The target is an XRE family transcriptional regulator, or possibly one domain of it: MNETYVKNHTNTFEIKGENIEITTPARFDSKTNKIIDDMELDNQAVKMAQEKYRKKYNYVGPKDIKALRQKWNLTQKQLANIIGWSPSTIALYEVGEIPTKSNNRLLKVLIKDPQAMKDFITESEEQEEL

The starting binder is a nanobody, numbered sequentially along its chain: QVQLQESGGGLVQAGGSLRLSCVASGRNFSYYIMVWFRQAPGKERKFVAAIGGSDTSYAESVKGRFTISRDNAKNTVHLQMNSLKPEDTAVYYCHSRNLLGDSHYWGKGTQVTVSS

A model of the two together, with the target as the first chain:
Amino acid sequence: MNETYVKNHTNTFEIKGENIEITTPARFDSKTNKIIDDMELDNQAVKMAQEKYRKKYNYVGPKDIKALRQKWNLTQKQLANIIGWSPSTIALYEVGEIPTKSNNRLLKVLIKDPQAMKDFITESEEQEEL
Amino acid sequence: QVQLQESGGGLVQAGGSLRLSCVASGRNFSYYIMVWFRQAPGKERKFVAAIGGSDTSYAESVKGRFTISRDNAKNTVHLQMNSLKPEDTAVYYCHSRNLLGDSHYWGKGTQVTVSS
């Protein structure tokens, strides 16, 4: 029987050349007292590091993009098409990929300015006819 | 560097199931977003599913039928494919991206064939 225990552990994640420190629960081997893999805990630590980076630099996160789609009743593919991005781009951002600086700025405008979003929708519909 | 190897493809009758696996080599697998794409003959490679930490995204055509999951201890991502249709026939590619989207790698693909 392999015994393990959970305690808080500080990890450093490198995101865009910056070290992000996160202290989260991690699983340890009771005999060696060394950290061991735990899928749920390790995934949560990565998610928290991403969120800390996004908050520090005002990046949109998955929840922000989901809320934008919900407000306008759009699928991920529909939003990507309206913006002129590949069909998978929104899907990848919604699972935690950090947008490029330019894409982040565009998403922030669309989130905060309904008229800008309306203009994009209108323009995409005109280009769809052509 | 990350190297990706898919497995689990094959021939299956419509309505059946398959489980694809992709084993990644390299460190910090848990820091990568894992993606499945597929490419039918003569068609563009199309997005199927993605998983980050615990968040997932699915193409509309597979939602409810396919489930993506990951096992970071084994550096493996899975695609459970249920209720398969002939339209699901394609080469399925495992794809990894780092958190920033500036490093990405492709597997060699595994063939899935769904007969009617």
């Amino acid at each position: 029987m392999n015994e393990t225990y959970v305690k808080n552990h500080t990890n450093t994640f490198e995101i865009k050349g910056e070290n992000i420190e996160i202290t989260t629960p991690a699983r340890f081997d009771s005999k060696t007292n060394k950290i061991i893999d735990d899928m749920e805990l390790d995934n949560q630590a990565v998610k928290m590091a991403q969120e800390k980076y996004r908050k520090k630099y005002n990046y949109v996160g998955p929840k922000d993009i989901k809320a934008l789609r919900q407000k306008w009743n759009l699928t991920q593919k529909q939003l990507a098409n309206i913006i002129g991005w590949s069909p998978s781009t929104i899907a990848l951002y919604e699972v935690g990929e950090i947008p490029t600086k330019s894409n982040n700025r565009l998403l922030k405008v669309l989130i905060k300015d309904p008229q800008a979003m309306k203009d994009f929708i209108t323009e995409s519909e005109e280009q769809e006819e052509l | 560097q990350v190297q990706l190897q898919e497995s689990g493809g094959g021939l299956v009758q419509a309505g059946g199931s398959l489980r694809l696996s992709c084993v990644a080599s390299g460190r910090n697998f848990s820091y990568y977003i894992m993606v499945w794409f597929r490419q039918a003959p003569g068609k563009e490679r199309k997005f199927v599913a993605a998983i980050g930490g615990s968040d997932t995204s699915y193409a509309e055509s597979v939602k409810g039928r396919f489930t993506i999951s990951r096992d970071n201890a084994k550096n493996t991502v899975h695609l459970q494919m249920n209720s398969l249709k002939p339209e699901d026939t394609a080469v399925y590619y495992c794809h990894s991206r780092n958190l920033l989207g500036d490093s990405h790698y492709w597997g060699k693909g595994t063939q899935v064939t769904v007969s009617s």

All structures and effects on binding here are computed predictions, and none has been measured.

Q: Rate the binder mutation S30T for its predicted effect on binding.

A: Neutral, most likely. In CDR1, S30 only grazes the target's N43 and V46, and threonine makes no steady contact, so little seems at stake. The starting binder remains the parent sequence, which is replaced only when a design outperforms it.

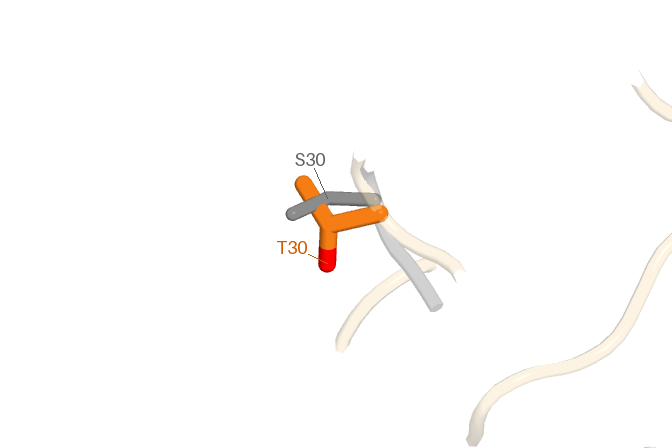
S30T, with the old binder overlaid on the new pose: old side chain gray, new orange, and no target residue (blue in other close-ups) near enough to draw. The close-ups each come from a single predicted structure, whose polar contacts are dashed; only those that persist from model to model count as bonds in the text.

Q: Briefly: I33F and predicted binding?

A: Impairs it. I33 in CDR1 rests against the target's V95 and E97. Phenylalanine keeps both and adds G96, but the binder's N72 loses its hydrogen bond to target N43. The ring may be too bulky here despite the added contact.

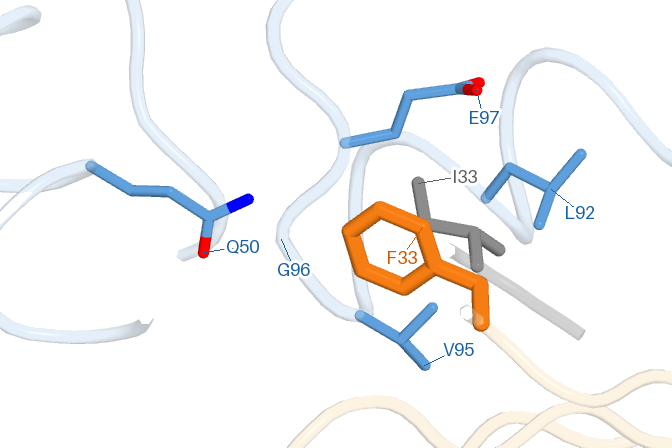
I33F beside target V95, G96 and E97.

Q: Would you expect I33P with G52D to help this binder engage the target?

A: No, it should greatly hinder engagement. Both I33 and, lightly, CDR2's G52 touch target V95 in the parent sequence, whereas this design has no reliable pose. Proline may distort the backbone, or aspartate may bring charge against a hydrophobic surface.

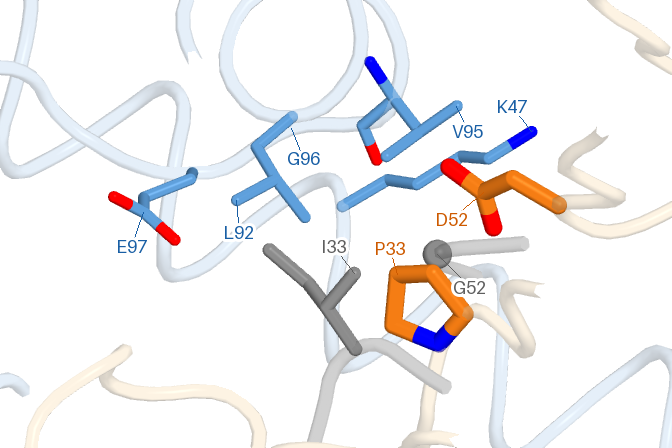
I33P and G52D with target K47, L92, V95 and E97.

Q: Describe the predicted binding consequence of S57H with R97L.

A: Steep decline. S57 in CDR2 hydrogen-bonds to target Q76 and the backbone of A91; histidine keeps the Q76 bond but trades A91 for V95. In CDR3, R97 lies against target L92 and forms a salt bridge with E97, while leucine merely touches E97. Either loss could be responsible.

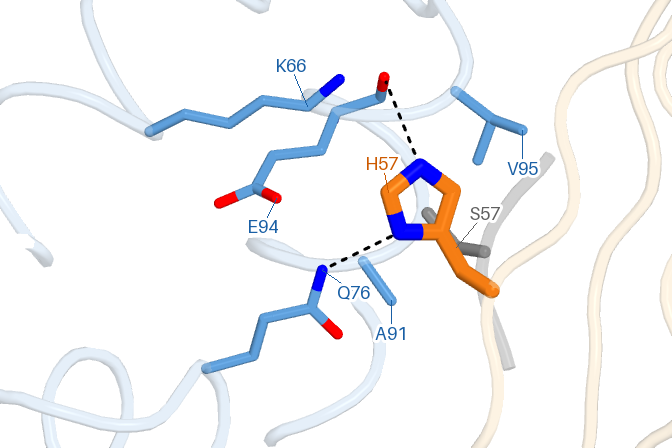
S57H near target Q76, A91 and V95.

Q: Is D55A with R97N predicted to be harmful or helpful to the complex?

A: Harmful. Alanine preserves the contact that CDR2's D55 makes with target V95. Asparagine reduces R97's salt bridge with target E97 to a hydrogen bond and loses L92. That looks the likelier cause, though the mutations are not separated.

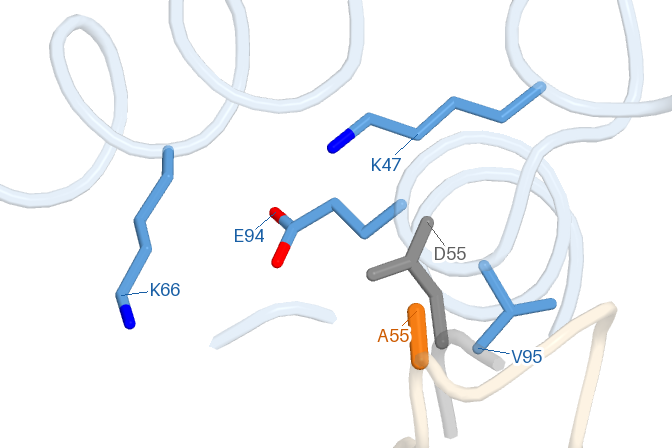
D55A with target K47, E94 and V95.

Q: Answer with up, down, or flat: how does D55N affect predicted binding?

A: Flat. Asparagine sits against target V95 as aspartate does, so the charge seems dispensable in this pose. The binder's Y31 loses target F13 and its N72 loses the bond to N43, at no evident cost.

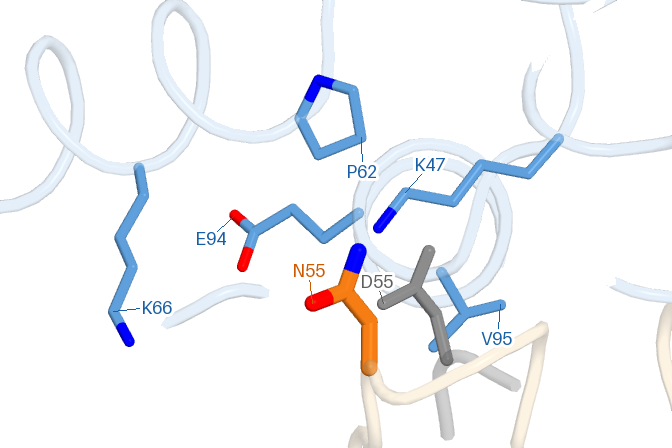
D55N with target K47, E94 and V95.

Q: Rate S57L with L100E for its predicted effect on binding.

A: Very harmful, most likely. No dependable pose emerges. Leucine cannot reproduce S57's side-chain hydrogen bonding, and glutamate puts a charge where CDR3's L100 meets target I15 and K16. Either could upset the interface.

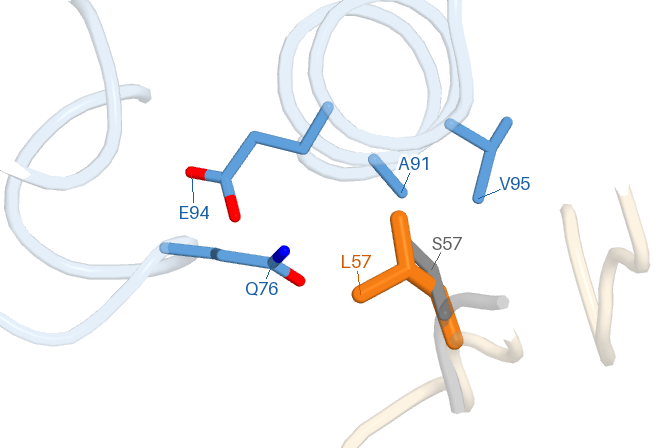
S57L near target Q76, A91 and V95.

Q: Briefly: D55F with S57F, and predicted binding?

A: Impairs it severely. The binder cannot be placed with confidence. Two aromatic rings replace small polar CDR2 residues that meet target V95, Q76 and A91, plausibly crowding that surface and removing hydrogen bonds.

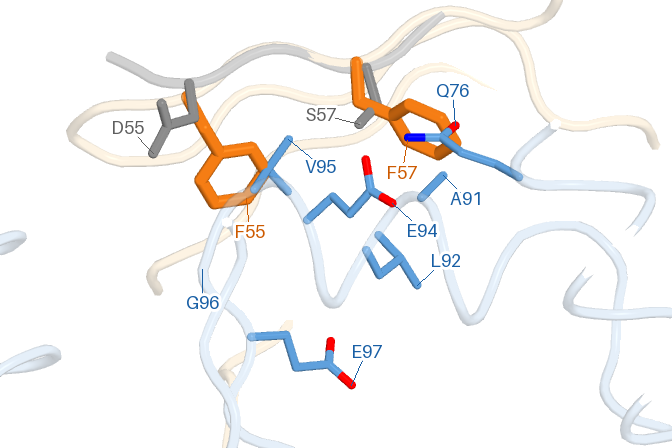
S57F and D55F overlaid on the parent's pose, with target Q76, A91 and V95.

Q: Would you expect S57E with R97L to help the binder engage the target?

A: No, it should hinder engagement. Glutamate retains the bond to target Q76 and touches A91, E94 and V95, but loses the A91 backbone bond and sits near E94's like charge. Leucine again forfeits the salt bridge to target E97. Repulsion and lost charge pairing may both contribute.

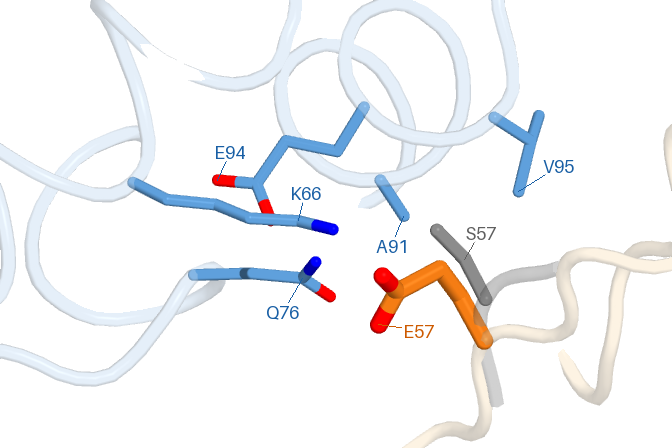
S57E near target Q76, A91 and E94.

Q: Describe the predicted binding consequence of V35W.

A: Large decline. V35 in CDR1 scarcely reaches target L92. Tryptophan presses against it, but the binder's S57 and N72 lose their bonds to the target's A91 backbone and N43. The large ring probably nudges the partners out of register.

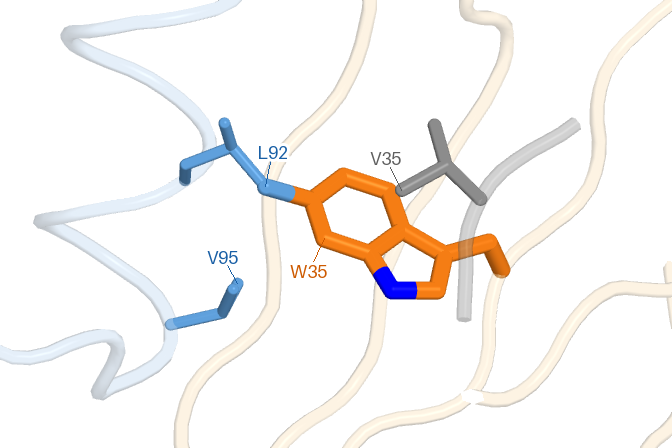
V35W with target L92 and V95.

Q: Is A50L with D55Y predicted to be harmful or helpful to the complex?

A: Very harmful. A50 and D55, both in CDR2, lie against target V95, and enlarging them together leaves no credible pose. Crowding is plausible, though neither mutation can be singled out.

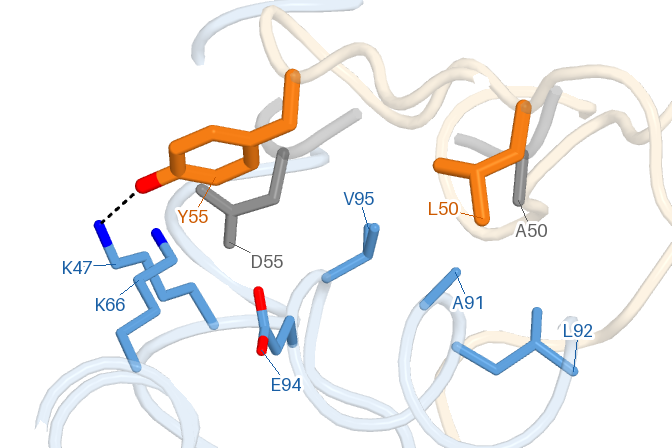
D55Y and A50L with target A91, L92 and V95.

Q: Up, down, or flat: how does S30N with T56P affect predicted binding?

A: Flat. N30 still brushes target V46, and proline, like T56 in CDR2, only skims V95. The binder's G53 and S54 gain backbone bonds to V95, while its Y31 loses V46 and D55 loses V95. These shifts may cancel.

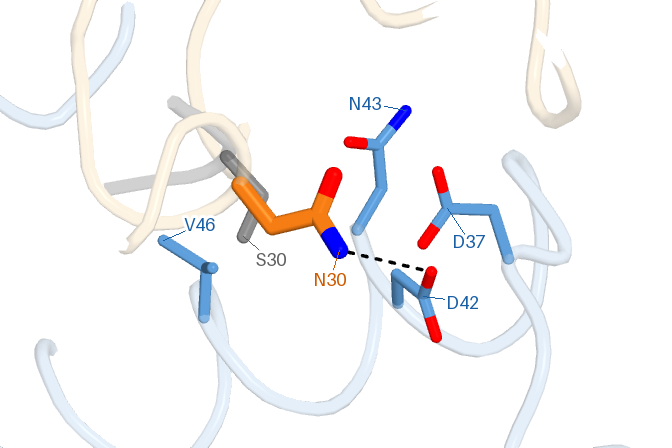
S30N near target N43 and V46.

Q: Rate A50N for its predicted effect on binding.

A: Very harmful, most likely. Asparagine keeps alanine's contact with target V95 and bonds to the A91 backbone, but the binder's S57 loses its own bond to that backbone. Together with the design containing A50L, this suggests room for only a small side chain.

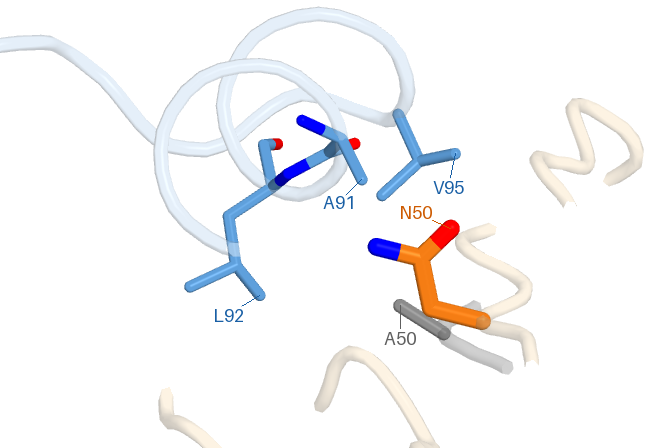
A50N with target A91, L92 and V95.

Q: Briefly: I51V with G101S, and predicted binding?

A: Improves it. Position 51 in CDR2 grazes target V95 before and after, and position 101 in CDR3 loses its faint contact with target E97. The contacts do not explain the gain, and neither mutation is tested alone. This design becomes the parent sequence.

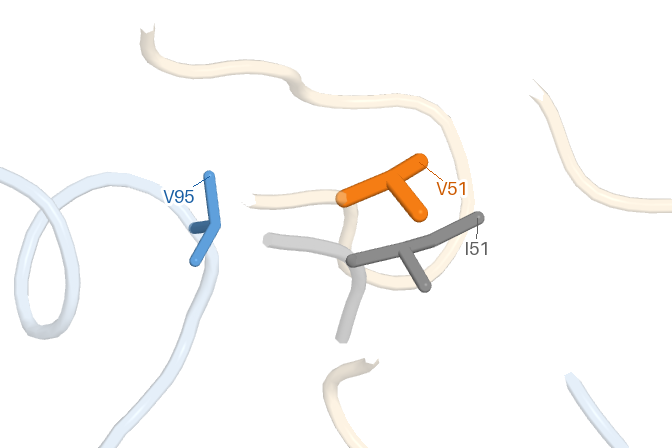
I51V near target V95.

Q: Would you expect G52N to help the binder engage the target?

A: Yes, it should help. Glycine hardly meets target V95, whereas asparagine lies against it and hydrogen-bonds to its backbone, to N43 and, through its own backbone, to K47. The binder's D55 leaves V95 for a salt bridge with K47, and its S30 gains a backbone bond to N43. This polar network apparently outweighs S57's loss of target A91. G52N joins the parent sequence.

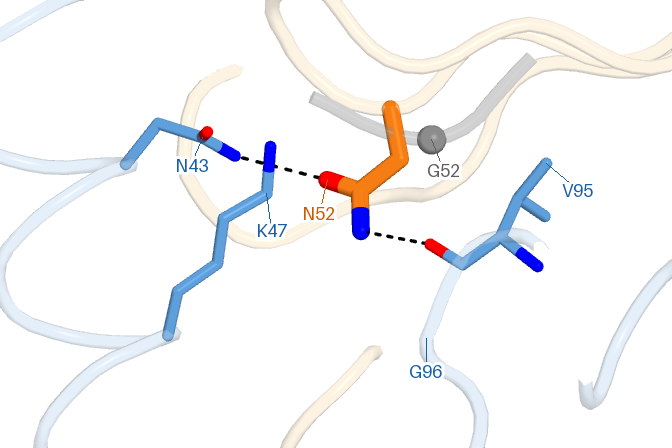
G52N among target N43, K47 and V95.

Q: Describe the predicted binding consequence of D55Y.

A: Decline. D55 now pairs with target K47. Tyrosine hydrogen-bonds to that lysine and touches V95, but cannot form a salt bridge. The charge, dispensable earlier, may matter now that it has a partner, or the ring may simply be too large.

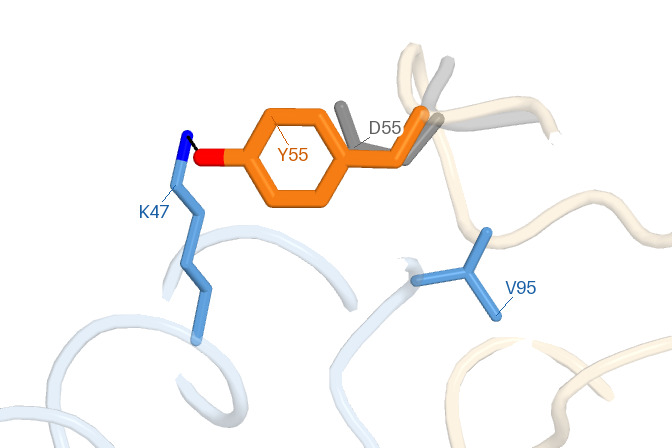
D55Y with target K47 and V95.

Q: Is S54P predicted to be harmful or helpful to the complex?

A: Neither; roughly neutral. S54 in CDR2 just reaches target K47, and proline skims K47 and N43. This peripheral position seems to tolerate a stiffer backbone, and the parent sequence stands.

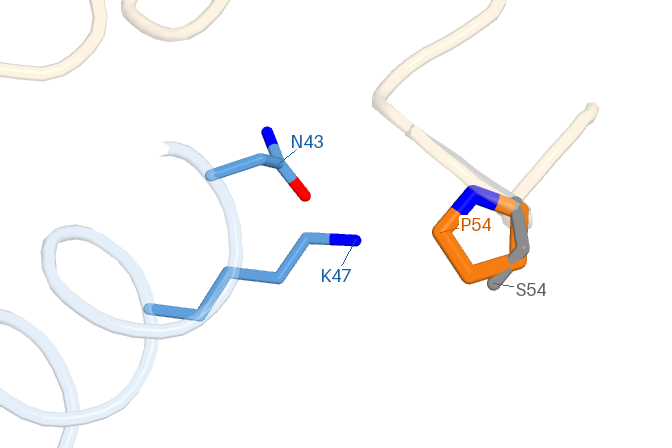
S54P near target N43 and K47.

The best design carries I51V, G52N and G101S, and is predicted to bind far better than the start, with a confidently modelled interface: QVQLQESGGGLVQAGGSLRLSCVASGRNFSYYIMVWFRQAPGKERKFVAAVNGSDTSYAESVKGRFTISRDNAKNTVHLQMNSLKPEDTAVYYCHSRNLLSDSHYWGKGTQVTVSS

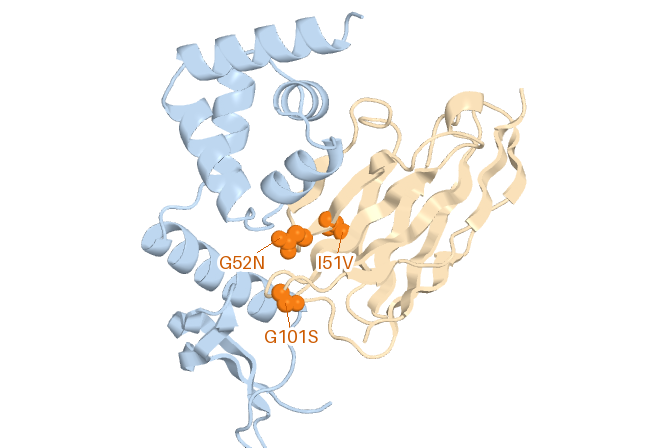
The final complex, target pale blue and binder pale orange, with mutated side chains as orange spheres.

For this target, the predictions favor compact polar side chains in CDR2: asparagine at 52 linking the target's N43, K47 and V95, aspartate at 55 pairing with K47, and serine at 57 bonding to Q76. They also favor keeping the binder's R97 opposite target E97, although it is only ever mutated alongside another residue.

Nonpolar contacts complete the modelled interface. The binder's I33 covers target L92 and V95, its Y31, L99 and L100 meet the patch around F13, I15 and V46, and its framework F37 and F47 rest on S88. Of these, only I33 is tested alone. V51 and S101 are favored as a pair, while binder positions 30, 54 and 56 appear tolerant.

The predictions argue against aromatic bulk at binder positions 33, 35 and 55, enlarging A50, and, less certainly, an acid near target E94 or in place of L100. Around the target's L92 and V95, a close fit appears to matter more than extra contacts.